Nanobody substitutions against holo-[acyl-carrier-protein] synthase

The surface this nanobody covers is made mainly of β-strands and a neighboring helix, with charged side chains scattered among nonpolar ones. It belongs to holo-[acyl-carrier-protein] synthase from unclassified Gammaproteobacteria. All structures and binding effects described here are predictions, and nothing has been measured.

Target sequence: MIVGIGVDIVQVSRVEHLIDKWGEKFALRILSDEELSSFSGNKIQTNFLSKQFAAKEAVSKALGTGLKGIRLSEISVLRDKKGKPFVKFSGRAAVEALVVGAKYVHVSIADERDYAIAYVIIDK

Starting nanobody: EVQLVESGGGQVETGGSLRLSCQASGSVFNIYDMAWFRQRPGKEREFVATILFETDSTTYGSSVKGRFTISRDNAKSTVYLQMNSLKPEDTAVYYCYAQSYNSLSWGQGTQVTVSS

The predicted pose of the binder on its target:
Amino acid sequence: MIVGIGVDIVQVSRVEHLIDKWGEKFALRILSDEELSSFSGNKIQTNFLSKQFAAKEAVSKALGTGLKGIRLSEISVLRDKKGKPFVKFSGRAAVEALVVGAKYVHVSIADERDYAIAYVIIDK
Amino acid sequence: EVQLVESGGGQVETGGSLRLSCQASGSVFNIYDMAWFRQRPGKEREFVATILFETDSTTYGSSVKGRFTISRDNAKSTVYLQMNSLKPEDTAVYYCYAQSYNSLSWGQGTQVTVSS
């Protein structure tokens, strides 16, 4: 049974502007430690951050809370061995998942040169 | 779907120790990140500790760091929370949490009461 759906679209140039303004501290604020470790010293790219940002926003919409009381770093968007995205929760985000009765979280991400979009379904 | 059962709760005096266990069943344990949360009287449920399945990396909430230790035994499908130097503020229902790829699960909780 679906308990929430979220979609978000992110303009890559807006993320680029935020990186220009705040530097790497912007990425460090929104990415979890687990997401950061997957880069293993690689430069964090704007198109990647745009996908993560879209996915995290879509998750927050599917939870029904938006980002109130949840840090973006508490929603990890990772890839399995096949490259398929999946979501992990930590901290307050895990508690909000409990509130809505979440058992399964499905995420799909698409991008083009100028945009990233993410779609999330939360099942119970 | 993984099923989680906590045990090891009880009453203990300030400064004492307890070890909680969370036994998992119904799915492959060694692909799950495991965590402990707690709900103190009148408070919302809060993070206590986590251990990642791939790396065994651990993270702790600031109020318990240095006093609590999370560990796992994959052969027994069990995660533990060793709680030392207990304080009355640690009185709570402690919940086990498991998550993997696209799924997550919560246990039913075990009560820990720390008396003055």
């Amino acid at each position: 049974m679906i308990v929430g759906i979220g979609v978000d679209i992110v303009q890559v140039s807006r993320v680029e502007h935020l990186i220009d303004k705040w530097g790497e501290k912007f990425a460090l604020r929104i990415l979890s430690d687990e997401e950061l470790s997957s880069f293993s010293g690689n430069k964090i790219q704007t198109n990647f951050l745009s996908k993560q940002f879209a996915a995290k926003e879509a998750v927050s919409k599917a939870l029904g809370t938006g980002l109130k009381g949840i840090r973006l770093s508490e929603i990890s968007v990772l890839r399995d061995k096949k490259g398929k995205p999946f979501v992990k929760f930590s901290g307050r985000a895990a508690v909000e998942a409990l509130v809505v009765g979440a058992k399964y979280v499905h995420v799909s991400i698409a991008d083009e040169r100028d945009y990233a979009i993410a779609y999330v379904i939360i099942d119970k | 779907e993984v099923q989680l059962v906590e045990s090891g709760g009880g009453q203990v005096e300030t400064g004492g120790s307890l070890r909680l266990s969370c036994q998992a069943s119904g799915s492959v344990f060694n692909i799950y990140d495991m965590a402990w949360f707690r709900q103190r009287p009148g408070k919302e449920r809060e993070f206590v500790a986590t251990i990642l399945f791939e790396t065994d990396s651990t993270t702790y909430g600031s109020s318990v760091k240095g006093r609590f230790t999370i560990s796992r035994d994959n052969a027994k499908s069990t995660v533990y929370l060793q709680m030392n130097s207990l304080k009355p503020e640690d009185t709570a229902v402690y919940y086990c949490y498991a998550q993997s790829y696209n799924s997550l699960s919560w246990g039913q909780g075990t009560q820990v009461t720390v008396s003055s």

Numbering runs sequentially along each chain, without an antibody scheme. Each trial makes a substitution in the parent sequence, meaning the best nanobody so far.

1. What does Q99N do in CDR3, where glutamine rests against target K88 and hydrogen-bonds to the backbone of target F89? The calculation strongly disfavors it. Asparagine keeps both interactions, and binder Y97 gains a hydrogen bond to the same backbone, so the contacts do not explain the result.

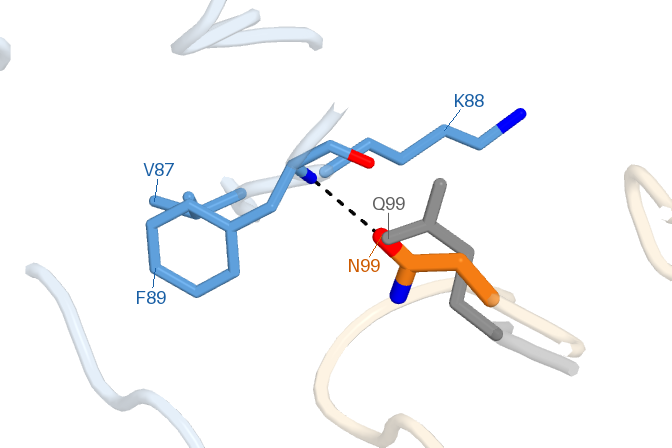
Q99N beside target V87, K88 and F89, with the old side chain gray, the new one orange and target residues blue. Throughout, dashed lines are the polar contacts of just the one model drawn; the text counts only contacts that most of the models share.

2. How does L104R fare, replacing a CDR3 leucine that lies against target F89, A102 and K103 and pairs its backbone with that of K103? It is strongly disfavored. Arginine touches the same residues and hydrogen-bonds to the target backbone at V87 and K103, but the backbone pairing is gone. Placing a charge in these largely nonpolar surroundings is probably costly.

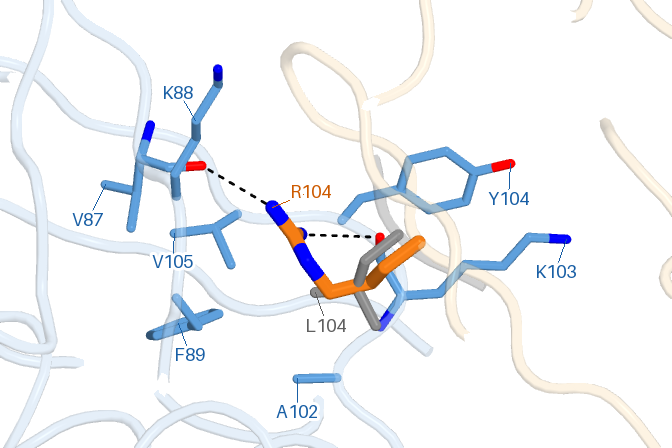
L104R among target V87, F89, A102 and K103.

3. What if Q99W puts tryptophan where glutamine meets target K88 and the F89 backbone? The calculation disfavors this by a wide margin. The variant cannot be placed reliably on the target, perhaps because the large ring does not fit so close to the strand.

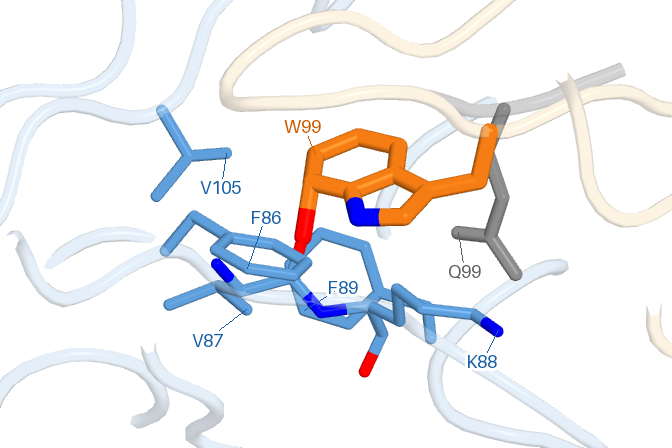
Q99W with target F86, V87, K88, F89 and V105.

4. What follows from D33N in CDR1, where aspartate leans on target K88 and forms a salt bridge with it, while lying near the like charge of target E34? The substitution is strongly disfavored. No dependable binding arrangement emerges. Losing the attraction to the lysine plausibly outweighs any relief from repulsion.

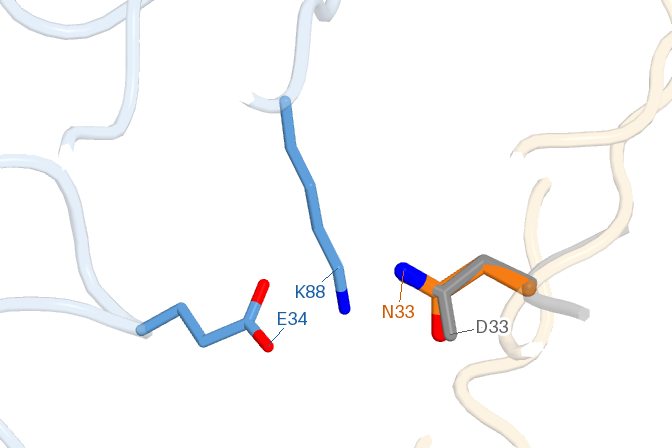
D33N laid onto the parent's pose, near target E34 and K88.

5. How does Q99K compare with the glutamine that contacts target K88 and the F89 backbone? It is heavily disfavored by the calculation. The variant's placement is uncertain, but a long, positive side chain would be expected to sit poorly beside the target's lysine.

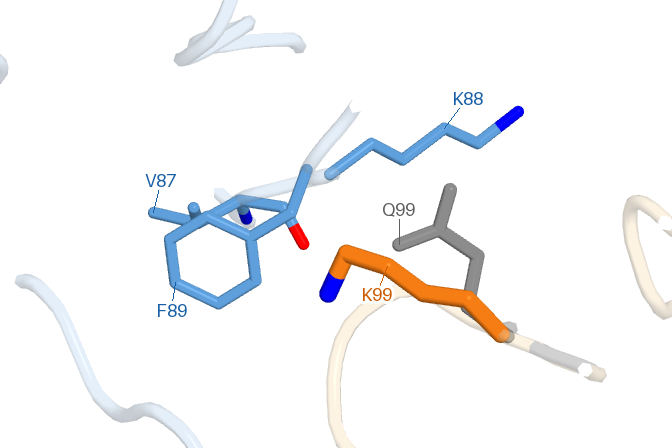
Q99K laid onto the parent's pose, near target V87, K88 and F89.

6. What comes of Y32H, at a CDR1 tyrosine with no consistent target contact? The calculation favors it, and it joins the parent sequence. Histidine hydrogen-bonds to target E34 and settles against target L78 and F86. Binder L52 now touches that glutamate, binder D33 is no longer close to its charge, and binder Q99 adds a hydrogen bond to the backbone of target V87. The smaller polar ring may let this whole region seat more comfortably.

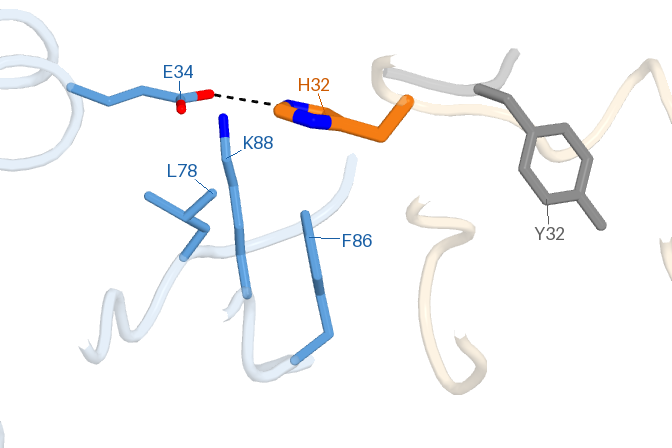
Y32H with target E34, L78, F86 and K88.

7. With H32 in the binder, what does D33N do to a design whose aspartate still lies against target K88 in a salt bridge? Again it is strongly disfavored. The model finds no trustworthy placement. Since asparagine is nearly the same size as aspartate, the negative charge appears to be what matters.

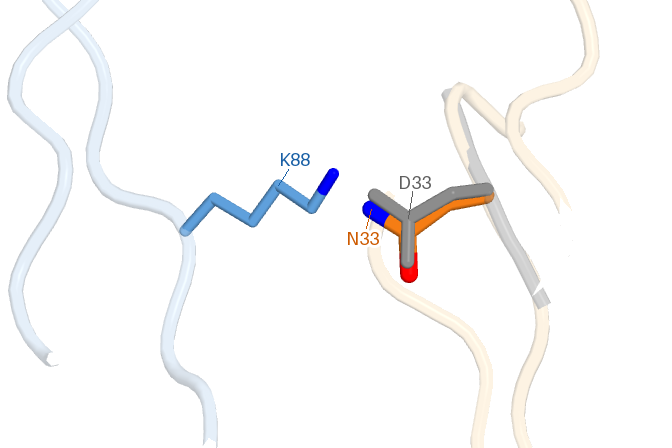
D33N beside target K88.

8. What about Q99Y, now that glutamine touches target K88 and hydrogen-bonds to the target backbone at both V87 and F89? The calculation strongly disfavors it. The variant's contacts cannot be assigned with confidence. As with tryptophan, an aromatic ring probably crowds the strand and cannot reproduce the amide's hydrogen bonding.

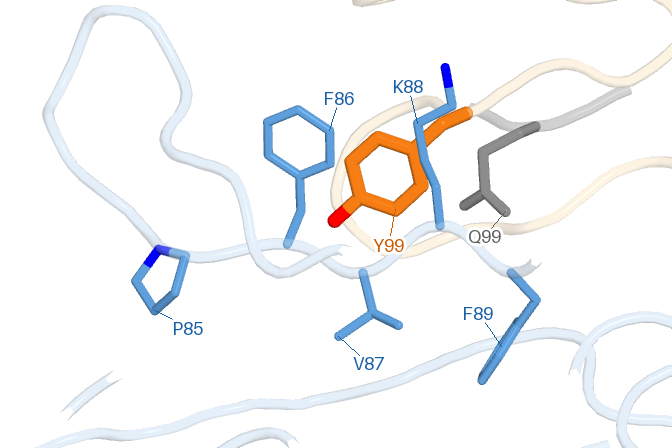
Q99Y along target P85 through F89.

9. How does Q99N fare in this parent sequence, shortening the same glutamine at target V87, K88 and F89? This time it is favored, and N99 is carried forward with H32. Asparagine retains the contact with target K88 and the bond to the F89 backbone, but gives up the bond to V87. Those contacts do not account for the gain. The reversal from trial 1 suggests that binder H32 alters the seating enough to suit a shorter amide.

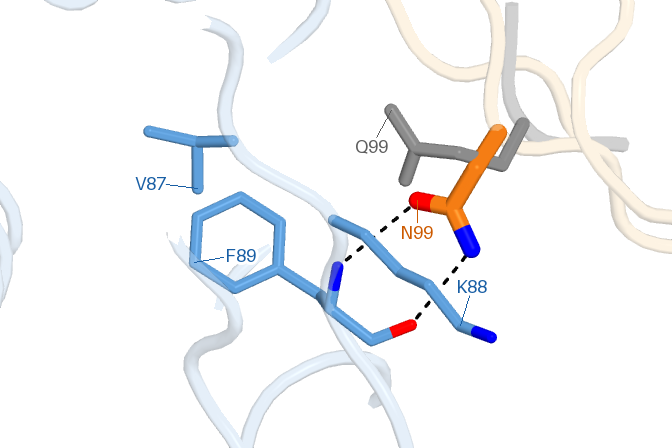
Q99N in the H32 nanobody, with target V87, K88 and F89.

10. What happens when N99S replaces the asparagine that touches target K88 and bonds to the F89 backbone? The calculation disfavors it sharply. Serine only grazes those residues, and binder F37 loses contact with target G91. The side chain is probably too short to reach the strand as the amide does.

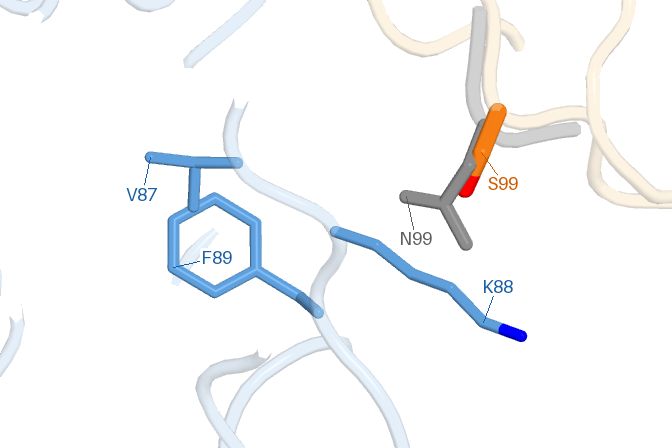
N99S beside target V87, K88 and F89.

11. What is the effect of H32V, given histidine's hydrogen bond to target E34 and its contacts with target L78 and F86? It is neither clearly favored nor disfavored, and H32 stays. Valine keeps only the F86 contact, while binder D33 stops packing against target K88 and again lies near target E34. The contacts do not explain why this costs so little. Perhaps a side chain smaller than tyrosine that reaches target F86 is enough.

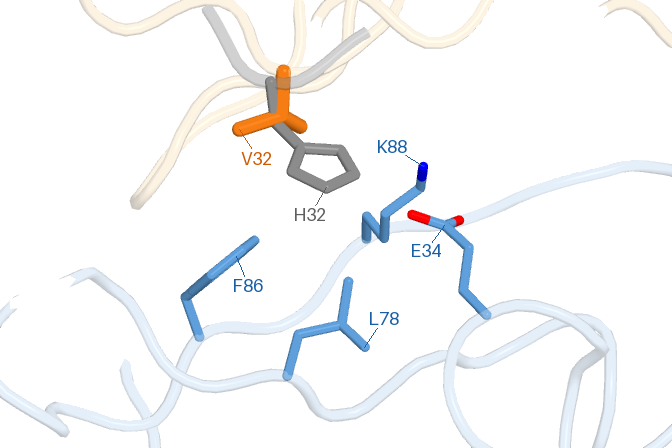
H32V with target E34, L78, F86 and K88.

12. What does S100G do at a CDR3 serine that only brushes target F86 and V87? It is strongly disfavored by the calculation. Glycine makes the same faint contacts, and binder D33 comes near the like charge of target E34. That approach was tolerated in trial 11, so a likelier cause is that glycine makes the loop too flexible.

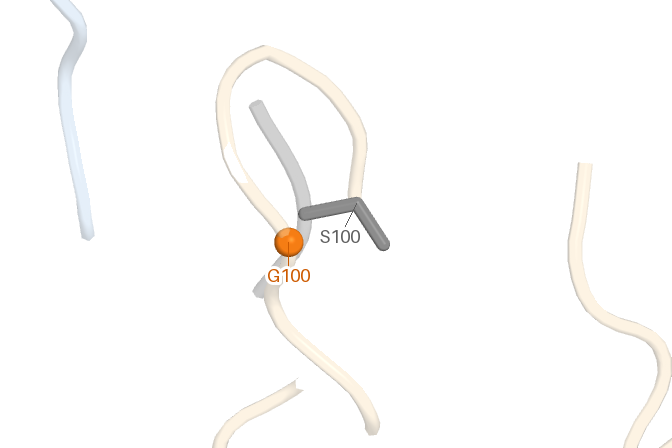
S100G, with no target residue close enough to be drawn.

13. How does L52N fare in CDR2, where leucine rests on target E34? The calculation is essentially indifferent, and the parent sequence keeps L52. Asparagine trades the packing for a hydrogen bond to the same glutamate, apparently an even exchange.

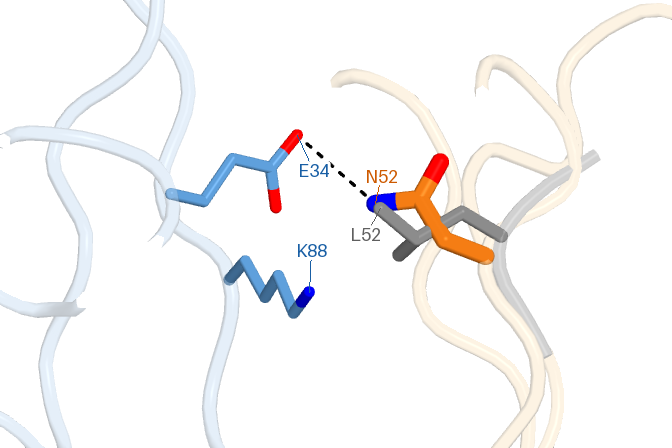
L52N near target E34 and K88.

14. What if L104S replaces the leucine that sits against target F89, A102 and K103 and pairs with the K103 backbone? This is heavily disfavored. Serine preserves the backbone hydrogen bond but loses all the packing, which suggests that the position needs nonpolar bulk as well.

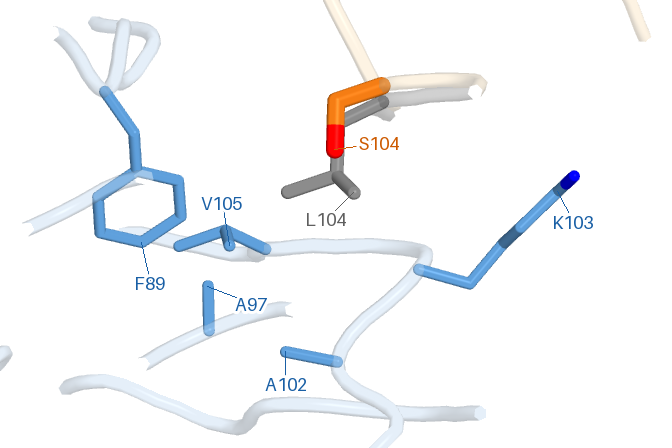
L104S among target F89, A97, A102, K103 and V105.

15. And L104V, at the same leucine beside target F89, A102 and K103? The calculation shows no real preference, so L104 remains. Valine loses target A102 but still touches F89 and K103 and keeps the backbone pairing. A smaller hydrophobic side chain seems to cover enough of the patch.

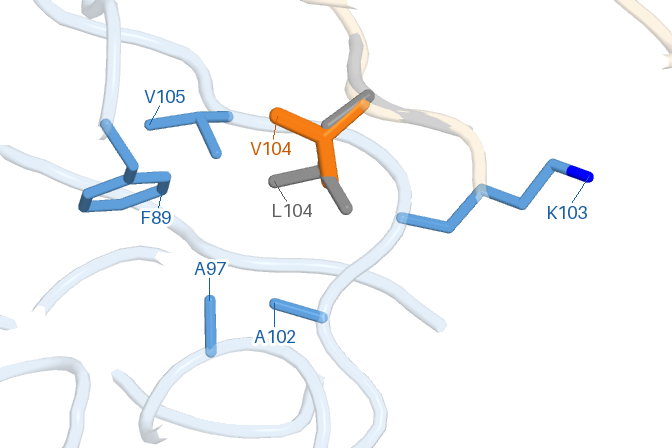
L104V among target F89, A97, A102, K103 and V105.

16. What results from L52Y, which puts an aromatic ring where leucine meets target E34? It is disfavored by the calculation. Tyrosine touches both E34 and K88 on the target, and binder E1 gains a hydrogen bond to target Y104. Added contacts do not explain the setback, though the ring may crowd the lysine that pairs with binder D33.

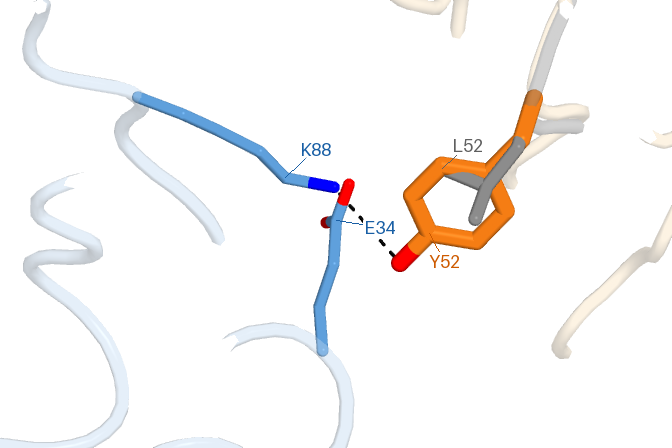
L52Y near target E34 and K88.

17. How does L52I compare with the leucine lying against target E34? The two come out about level, and the parent sequence is unchanged. Isoleucine makes the same contact, as its similar size and chemistry would suggest.

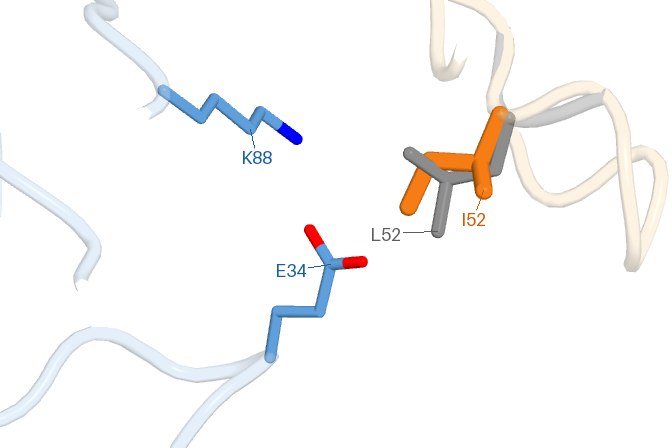
L52I near target E34 and K88.

The best design overall carries Y32H and Q99N. The calculation strongly favors it over the starting nanobody and predicts its interface with confidence.

Final nanobody: EVQLVESGGGQVETGGSLRLSCQASGSVFNIHDMAWFRQRPGKEREFVATILFETDSTTYGSSVKGRFTISRDNAKSTVYLQMNSLKPEDTAVYYCYANSYNSLSWGQGTQVTVSS

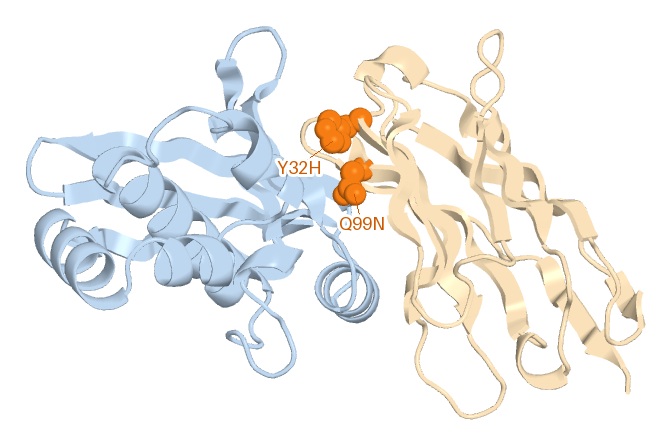
The final complex, with the target pale blue, the binder pale orange and the side chains changed by Y32H and Q99N as orange spheres.

Against this target, the predictions favor a negative charge at binder position 33, facing target K88, and leucine or valine at binder position 104, covering target F89 while the backbone pairs with target K103. At binder position 99 they favor an amide that reaches the backbone of target F89. Its preferred length depends on binder position 32: glutamine with tyrosine there, asparagine with histidine. Histidine and valine at 32 both reach target F86 and fare alike alongside binder N99. Binder position 52 accepts leucine, isoleucine or asparagine against target E34.

The modelled interface also includes contacts that no substitution tests directly. Binder framework residues F37, R45 and W106, with Y97 of CDR3, cover the target helix around A94, V95 and L98. Binder E1 and E44 form salt bridges with target K103 and R92, respectively, and binder Y101 through S103 lie along the target's strands.

In the binder, the predictions argue against neutralizing D33, putting an aromatic residue, lysine or serine at 99, introducing glycine at 100, or placing arginine or serine at 104. Less strongly, they also disfavor tyrosine at 52.